# Reading a Nanobody Interface One Edit at a Time

The target is the Coil containing protein, possibly a single domain of it: MSKVMKDLAKFNALKLMATQLKHQCSAHDTFCELDGVTEELKDDIDKEISKAVASLEVRAGKLNSKYQGKLVDIVGISQS

The starting binder is a nanobody, numbered sequentially along the chain: EVQLVESGGGLVQAGGSLRLSCVASGIDISTHEMAWYRQPPGNERDWVATIHGSRTRYADSVKGRFTVSRDNAKNTLYLQMNSLEPEDTATYYCWDSDLYIWGQGTLVTVSS

Predicted starting complex, target first:
């Protein structure tokens, strides 16, 4: 019981962070097109964001697989 | 009931090409963010490519050589792999970012 609740909390945190990071700089150019930022730096930032999203998704997906894909359903129910 | 099933892996010589397929069942993937990952022997899963709507993105290591695409009528995700290198040897996994699920994987071995 306690381990399942810890895994669920971890899954939810990883999923929420991955979702937040998926807002891409190119889609929100104003925020990522700061004065003095070169195209090289923009590419570096986009790569770092993409790497972070991938890392979070792999970790969340491994947790979800541990419960045969059912953690995503539980998150949808947890409001009550 | 929801499954992602990869196929099309095999042994290929360096410089060769392969096309991987991921057939989805029990769910319509046409609006989902889908991706390919790969896991080289003894290493972690690495991101390869993502498709969402008409937007595609690629890891630097595969850009210009790999193309991700989707056939919505067949509910199938594809990865076209060209100019294969031994470093591309890995198990390739289909990923659904909306459901956070993996396929079973298909092994690609690239020989020199």
């Amino acid at each position: 019981m306690s381990k399942v609740m810890k895994d669920l909390a971890k899954f939810n945190a990883l999923k929420l962070m991955a979702t937040q990071l998926k807002h891409q700089c190119s889609a929100h150019d104003t925020f990522c097109e700061l004065d003095g930022v070169t195209e090289e730096l923009k590419d570096d930032i986009d790569k770092e964001i993409s790497k972070a999203v991938a890392s979070l998704e792999v970790r969340a997906g491994k947790l979800n697989s541990k419960y045969q894909g059912k953690l995503v359903d539980i998150v949808g129910i947890s409001q009550s | 009931e929801v499954q992602l099933v990869e196929s099309g892996g095999g042994l290929v010589q360096a410089g060769g090409s392969l096309r991987l397929s991921c057939v989805a069942s029990g769910i319509d993937i046409s609006t989902h963010e889908m991706a390919w990952y790969r896991q080289p022997p003894g290493n972690e899963r690495d991101w390869v490519a993502t498709i969402h709507g008409s937007r595609t993105r690629y890891a630097d290591s595969v850009k210009g050589r790999f193309t991700v695409s989707r056939d919505n009528a067949k509910n199938t995700l594809y990865l076209q792999m060209n100019s294969l290198e031994p470093e591309d040897t890995a198990t390739y996994y289909c990923w659904d970012s909306d459901l956070y699920i993996w396929g079973q994987g298909t092994l690609v071995t690239v020989s020199s």

Every structure and every verdict on binding below comes from a structure prediction model; nothing was measured in a laboratory.

## CDR2 and the CDR3 residue near K22

The first design carries R55Y + S97F, one edit in CDR2 and one in CDR3, and is compared with the starting binder. Probably, R55Y + S97F leaves the binder binding the target much more tightly, so this design becomes the reference. In the starting binder, S97 makes only slight contact with the target's K22 and E57. Its replacement, F97, rests against K22, where an aromatic ring can sit favorably beside a positive charge. Position 55 has no lasting contact with the target before or after. Elsewhere, the binder's W102 gains contact with the target's E57, while W95 loses a hydrogen bond to that residue and D60 loses a salt bridge to K47. The two edits arrive together, so the gain can't be assigned to either one.

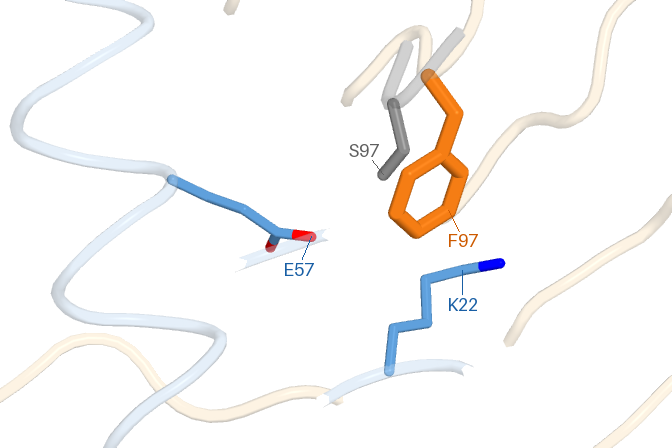
Close-up of S97F, with the old side chain in gray, the new one in orange and the target's K22 and E57 in blue. The close-ups each come from a single predicted structure, whose polar contacts are dashed; the description keeps to bonds found in a majority of the models.

The next design changes the same CDR3 residue again, with F97L. Per the model, F97L probably impairs recognition of the target, and by a large margin; the reference stands. F97 lies against the target's K22, but the model gives no trustworthy placement for L97, so its contacts can't be read. Leucine is greasy like phenylalanine but has no aromatic ring to offer a charged lysine, which may be part of the problem.

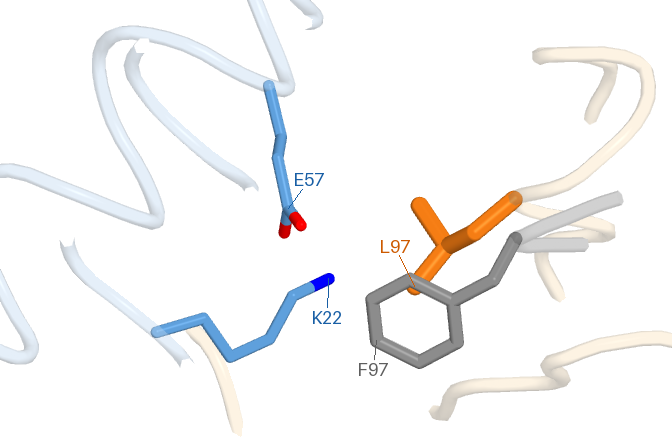
Close-up of F97L, with the target's K22 and E57.

## CDR3 beside F11, K15 and A60

F97W + Y100E changes two CDR3 residues at once. Under F97W + Y100E, the predicted interface with the target becomes far weaker, and the reference is kept. In the reference, F97 touches the target's K22, while Y100 nestles against F11, K15 and A60 and forms a hydrogen bond to N64 through its own backbone. Neither new side chain is placed reliably. A likely factor is that glutamate brings a charge to a spot lined partly by the greasy F11 and A60, but this pair can't show how much each edit contributes.

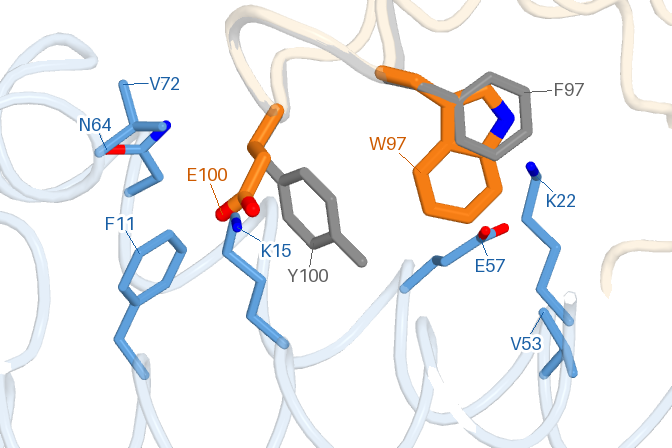
Close-up of F97W and Y100E, laid onto the earlier design's pose, with target residues including F11, K15, K22 and N64.

Y100T edits position 100 alone. Binding to the target under Y100T is predicted to be impaired, plainly though not drastically, and the reference remains. On paper the contacts look healthy: T100 still meets the target's F11, K15 and A60, keeps the backbone hydrogen bond to N64 and adds a hydrogen bond to K15. W95 and F97 each gain a hydrogen bond to the target as well. The contact list therefore doesn't explain the loss. One possible reason is size, since threonine has no ring and covers less of the surface than tyrosine.

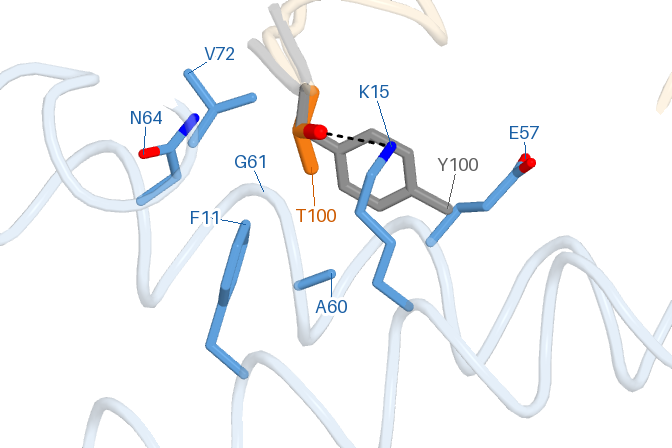
Close-up of Y100T, with target residues including F11, K15, A60 and N64.

F97W + Y100K returns to the pair of positions, this time with a positive charge at 100. With F97W + Y100K, the hold of the binder on the target is expected to loosen greatly, so the reference doesn't change. The contacts F97 makes with K22, and Y100 with F11, K15 and A60, have no dependable counterpart in the new model. Lysine at 100 would bring a positive charge close to the target's own K15, a plausible source of repulsion. As before, F97W is present too, and its share is unknown.

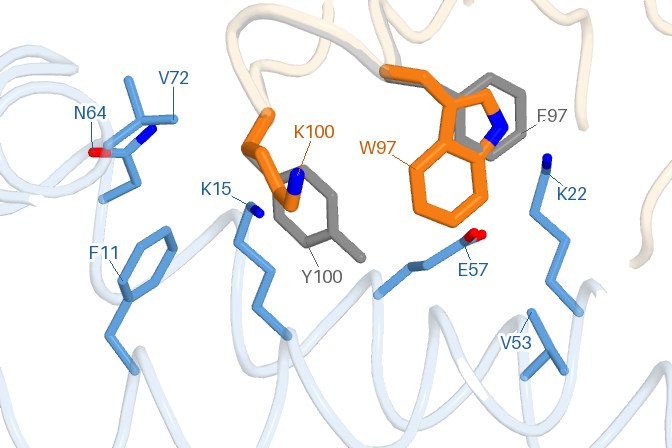
Close-up of F97W and Y100K, laid onto the earlier design's pose, with target residues including F11, K15, K22 and N64.

Next comes an uncharged, greasy side chain at the same place. Y100I — predicted call: much worse. The reference holds. Y100 touches both greasy and charged target residues, F11 and A60 on one hand and K15 on the other; I100 has no reliable placement. Isoleucine has neither the ring nor the polar hydroxyl of tyrosine, which suggests that greasiness alone is not enough here.

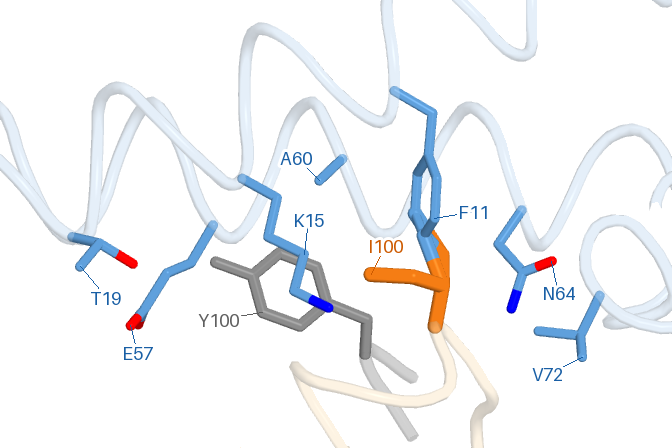
Close-up of Y100I, with target residues including F11, K15, A60 and N64.

F97G + Y100T combines the threonine already seen at position 100 with a glycine at 97. Probably, F97G + Y100T leaves the binder binding the target far less tightly, and the reference is retained. T100 makes the same contacts with F11, K15, A60 and N64 as it does alone. G97, however, has no side chain to lay against K22 and keeps only a backbone hydrogen bond to K15, and the binder's W95 loses its contact with the target's G61. Y100T alone costs less than this pair, so removing the side chain at 97 probably adds to the damage.

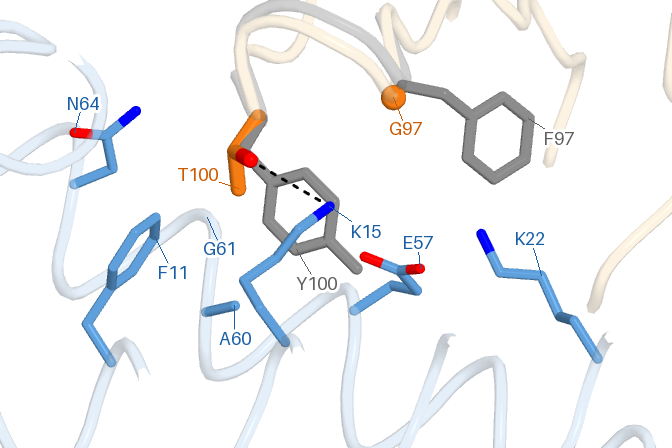
Close-up of F97G and Y100T, with target residues including F11, K15, K22 and N64.

## CDR3 over E57, and back to K22

W95R replaces a large aromatic residue in CDR3 with a positively charged one. Per the model, W95R probably impairs recognition of the target severely; the reference is unchanged. W95 lies against the target's E57 and G61, whereas R95 can't be placed with confidence. An arginine might be expected to attract the negative E57, yet that possible attraction doesn't rescue the design. The broad aromatic surface of tryptophan is probably what is missed.

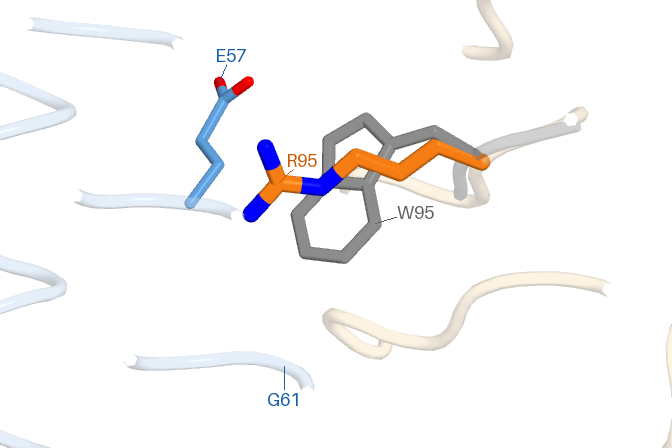
Close-up of W95R, laid onto the earlier design's pose, with the target's E57 and G61.

F97N puts a small polar side chain at position 97. Under F97N, the predicted interface with the target becomes stronger, a plain gain, and this design is the new reference. F97 presses against the target's K22; N97 instead forms a hydrogen bond with it. Asparagine is polar and uncharged, so it can satisfy a lysine without needing a ring. Taken with F97L, this suggests that K22 favors a partner that is either aromatic or able to hydrogen-bond.

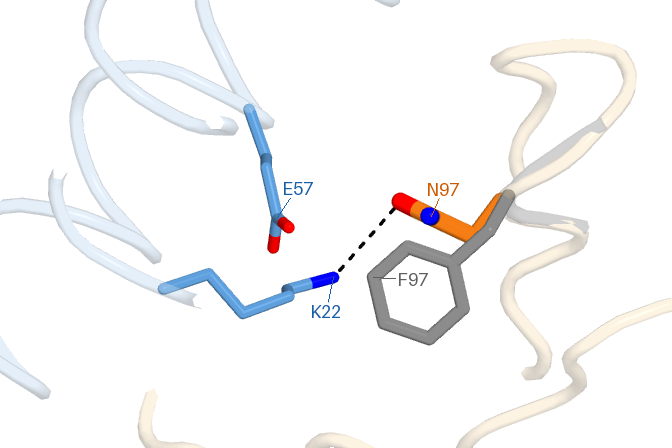
Close-up of F97N, with the target's K22 and E57.

## CDR1 at the edge near K22

E33D shortens an acidic side chain in CDR1 by one carbon. Binding to the target under E33D is predicted to be preserved, with no clear difference, and the reference carries on as it was. E33 has only a marginal contact with the target's K22, and D33 has no lasting one. With so little contact to begin with, there is little to lose, and the negative charge near K22 is kept.

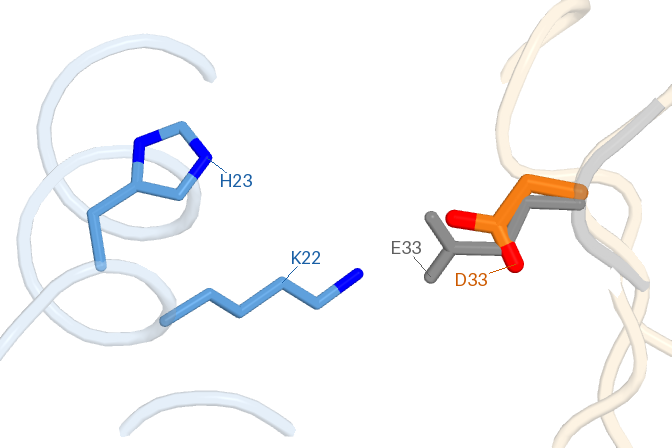
Close-up of E33D, with the target's K22 and H23.

## CDR3 from D98 to Y100

D98E + Y100D alters two CDR3 residues, lengthening one acid and introducing another. With D98E + Y100D, the hold of the binder on the target is predicted to loosen dramatically, and the reference stays. D98 only grazes the target's V72, while Y100 carries the contacts with F11, K15, A60 and N64. Neither replacement is placed reliably. Aspartate at 100 is both small and charged, a poor substitute for a ring beside F11 and A60, although this pair alone can't separate the two edits.

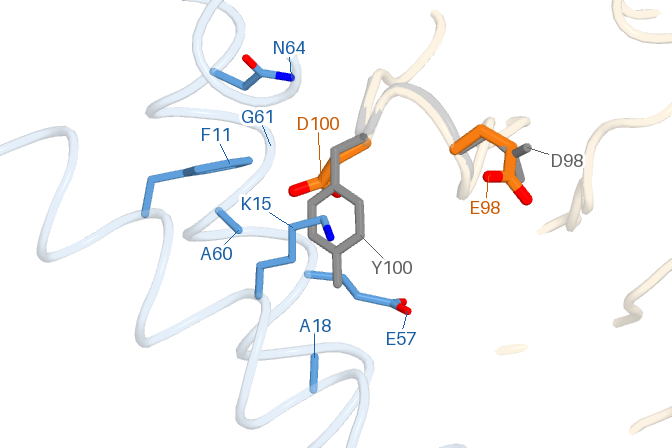
Close-up of D98E and Y100D, laid onto the earlier design's pose, with target residues including F11, K15, A60 and N64.

Y100Q swaps the tyrosine for a polar, uncharged side chain. Y100Q — predicted call: worse, by a plain margin. The reference is kept. Q100 still reaches the target's F11 and K15 and keeps the backbone hydrogen bond to N64, but it loses A60. Glutamine has no aromatic ring, so it probably covers the greasy part of this site less well.

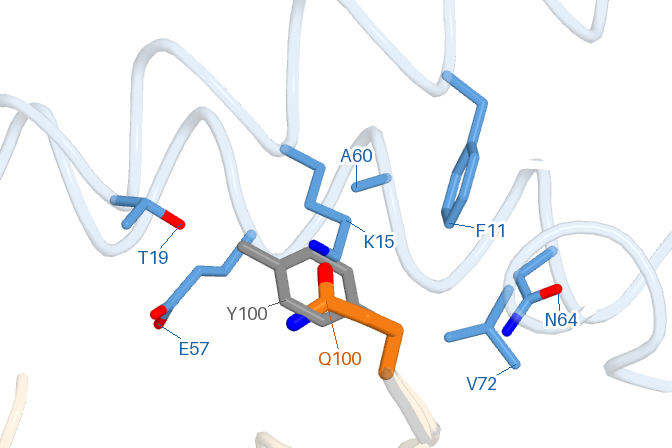
Close-up of Y100Q, with target residues including F11, K15, A60 and N64.

L99R turns a greasy CDR3 residue into a long, positively charged one. Probably, L99R leaves the binder binding the target more tightly, and this design becomes the reference. L99 contributes only a backbone hydrogen bond to the target's N64. R99 keeps that bond, and its side chain adds two contacts: a hydrogen bond to the backbone of G69 and a salt bridge with D73. The pairing of opposite charges is the likeliest source of the gain.

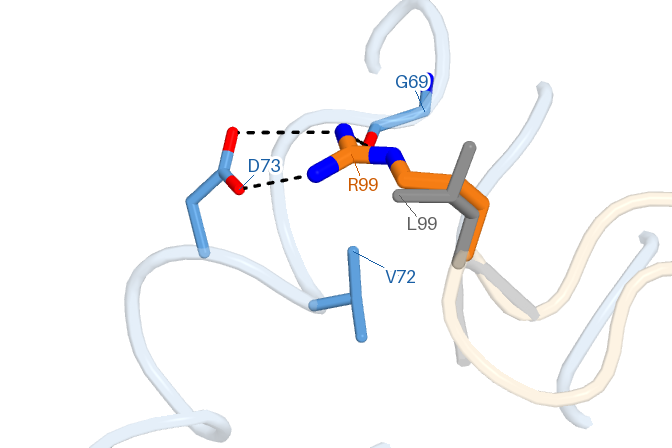
Close-up of L99R, with the target's G69, V72 and D73.

Y100E now appears by itself, on the improved background. Per the model, Y100E probably impairs recognition of the target, again by a wide margin, and the reference remains. The contacts of Y100 with F11, K15, A60 and N64 give way to a side chain with no trustworthy position. Here the edit stands alone, so the loss belongs to glutamate at 100. The nearby positive K15 evidently doesn't compensate, probably because a charge sits poorly against F11 and A60.

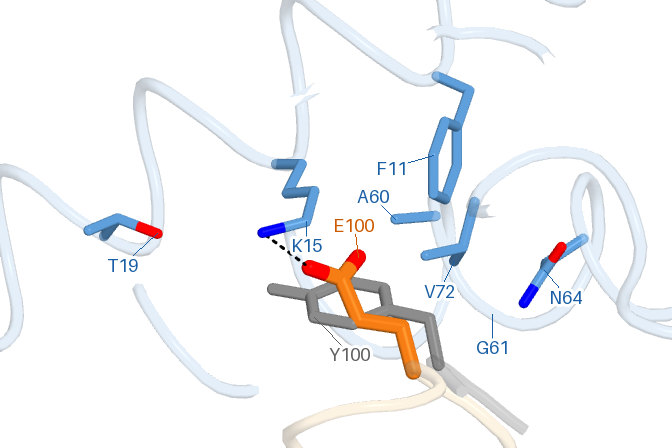
Close-up of Y100E, with target residues including F11, K15, A60 and N64.

## CDR1 and CDR3 on the current background

E33N removes the negative charge from the CDR1 position. Under E33N, the predicted interface with the target becomes weaker, a plain loss, and the reference stands. E33 has a marginal contact with the target's K22; N33 has no lasting one. The same is true of D33, which does no harm, so contacts alone don't explain the difference. Charge might: aspartate keeps the negative charge near K22, and asparagine doesn't.

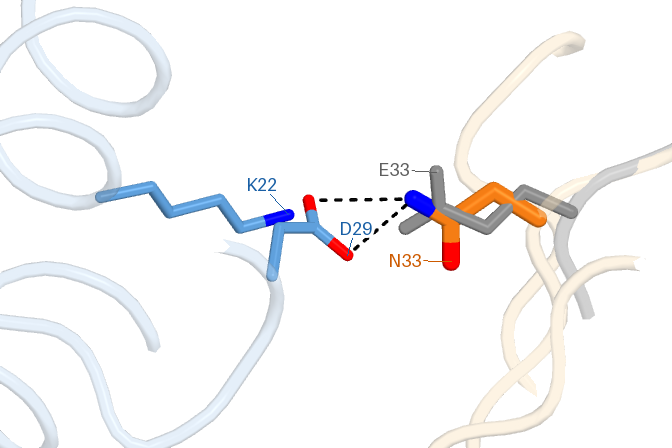
Close-up of E33N, with the target's K22 and D29.

D98E lengthens the CDR3 acid, this time without a second edit. Binding to the target under D98E is predicted to be preserved, with no clear change, so the reference is not replaced. Both D98 and E98 just graze the target's V72, and both are negatively charged. This also bears on D98E + Y100D: because D98E alone appears harmless, most of that loss probably comes from Y100D.

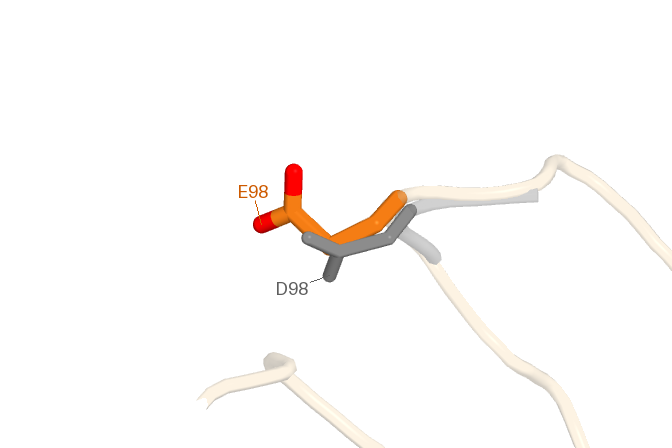
Close-up of D98E, with no target residue close enough to be drawn.

W95H + D98I edits two CDR3 residues together. With W95H + D98I, the hold of the binder on the target is predicted to loosen severely, and the reference is unchanged. W95 rests against the target's E57 and D98 grazes V72; neither H95 nor I98 is placed dependably. Histidine is aromatic but much smaller than tryptophan, which may matter at 95. The share due to D98I remains unknown.

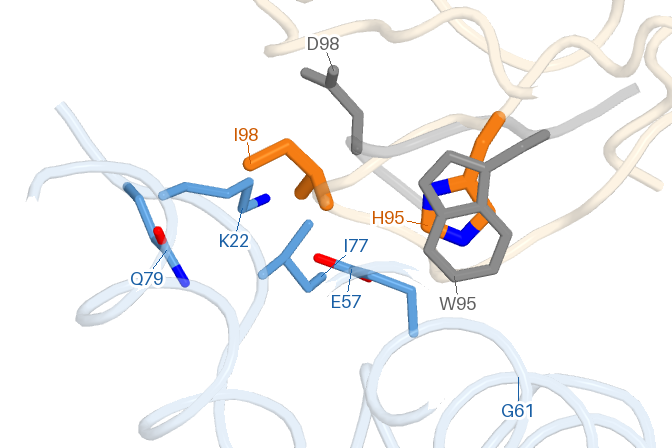
Close-up of W95H and D98I, laid onto the earlier design's pose, with target residues including K22, E57 and G61.

## The assembled interface

The best design overall is the one that gained L99R. It differs from the starting binder by R55Y, S97N and L99R, and is predicted to bind far better: EVQLVESGGGLVQAGGSLRLSCVASGIDISTHEMAWYRQPPGNERDWVATIHGSYTRYADSVKGRFTVSRDNAKNTLYLQMNSLEPEDTATYYCWDNDRYIWGQGTLVTVSS

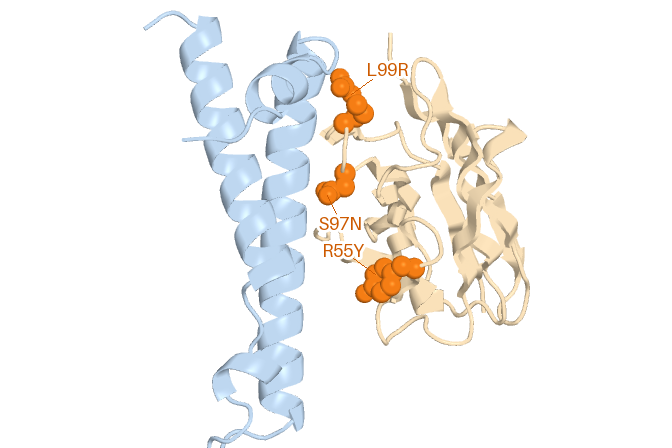
The whole final complex, with the target in pale blue, the binder in pale orange and the side chains that differ from the start as orange spheres.

## What this target wants from a binder

The predictions favor a CDR3 that matches each stretch of the target with its own chemistry. Position 100 is the most demanding. Tyrosine beside the target's F11, K15 and A60 outperforms every replacement tried: threonine and glutamine cost plainly, isoleucine and glutamate heavily. Lysine and aspartate also fail badly, though only in pairs. The advice is to keep the aromatic ring with its polar hydroxyl, and to avoid charge.

Position 95, over E57, favors tryptophan. Arginine fails there by itself, and histidine fails in company with D98I. Position 97 should suit K22: asparagine does best and phenylalanine is workable, while leucine does badly. Glycine and tryptophan appear only in losing pairs, so the case against them is less certain.

Position 99 favors arginine, which can reach D73 and the backbone of G69. Position 33 seems to need a negative charge more than a particular length, and position 98 accepts either acid. The benefit of tyrosine at 55 remains unproven, since it was never tested apart from S97F.

Three framework residues, Y37, R45 and W102, also touch the target in the final model, around A54, E57, V58 and G61. None was edited, so keeping them is the cautious choice rather than a tested lesson.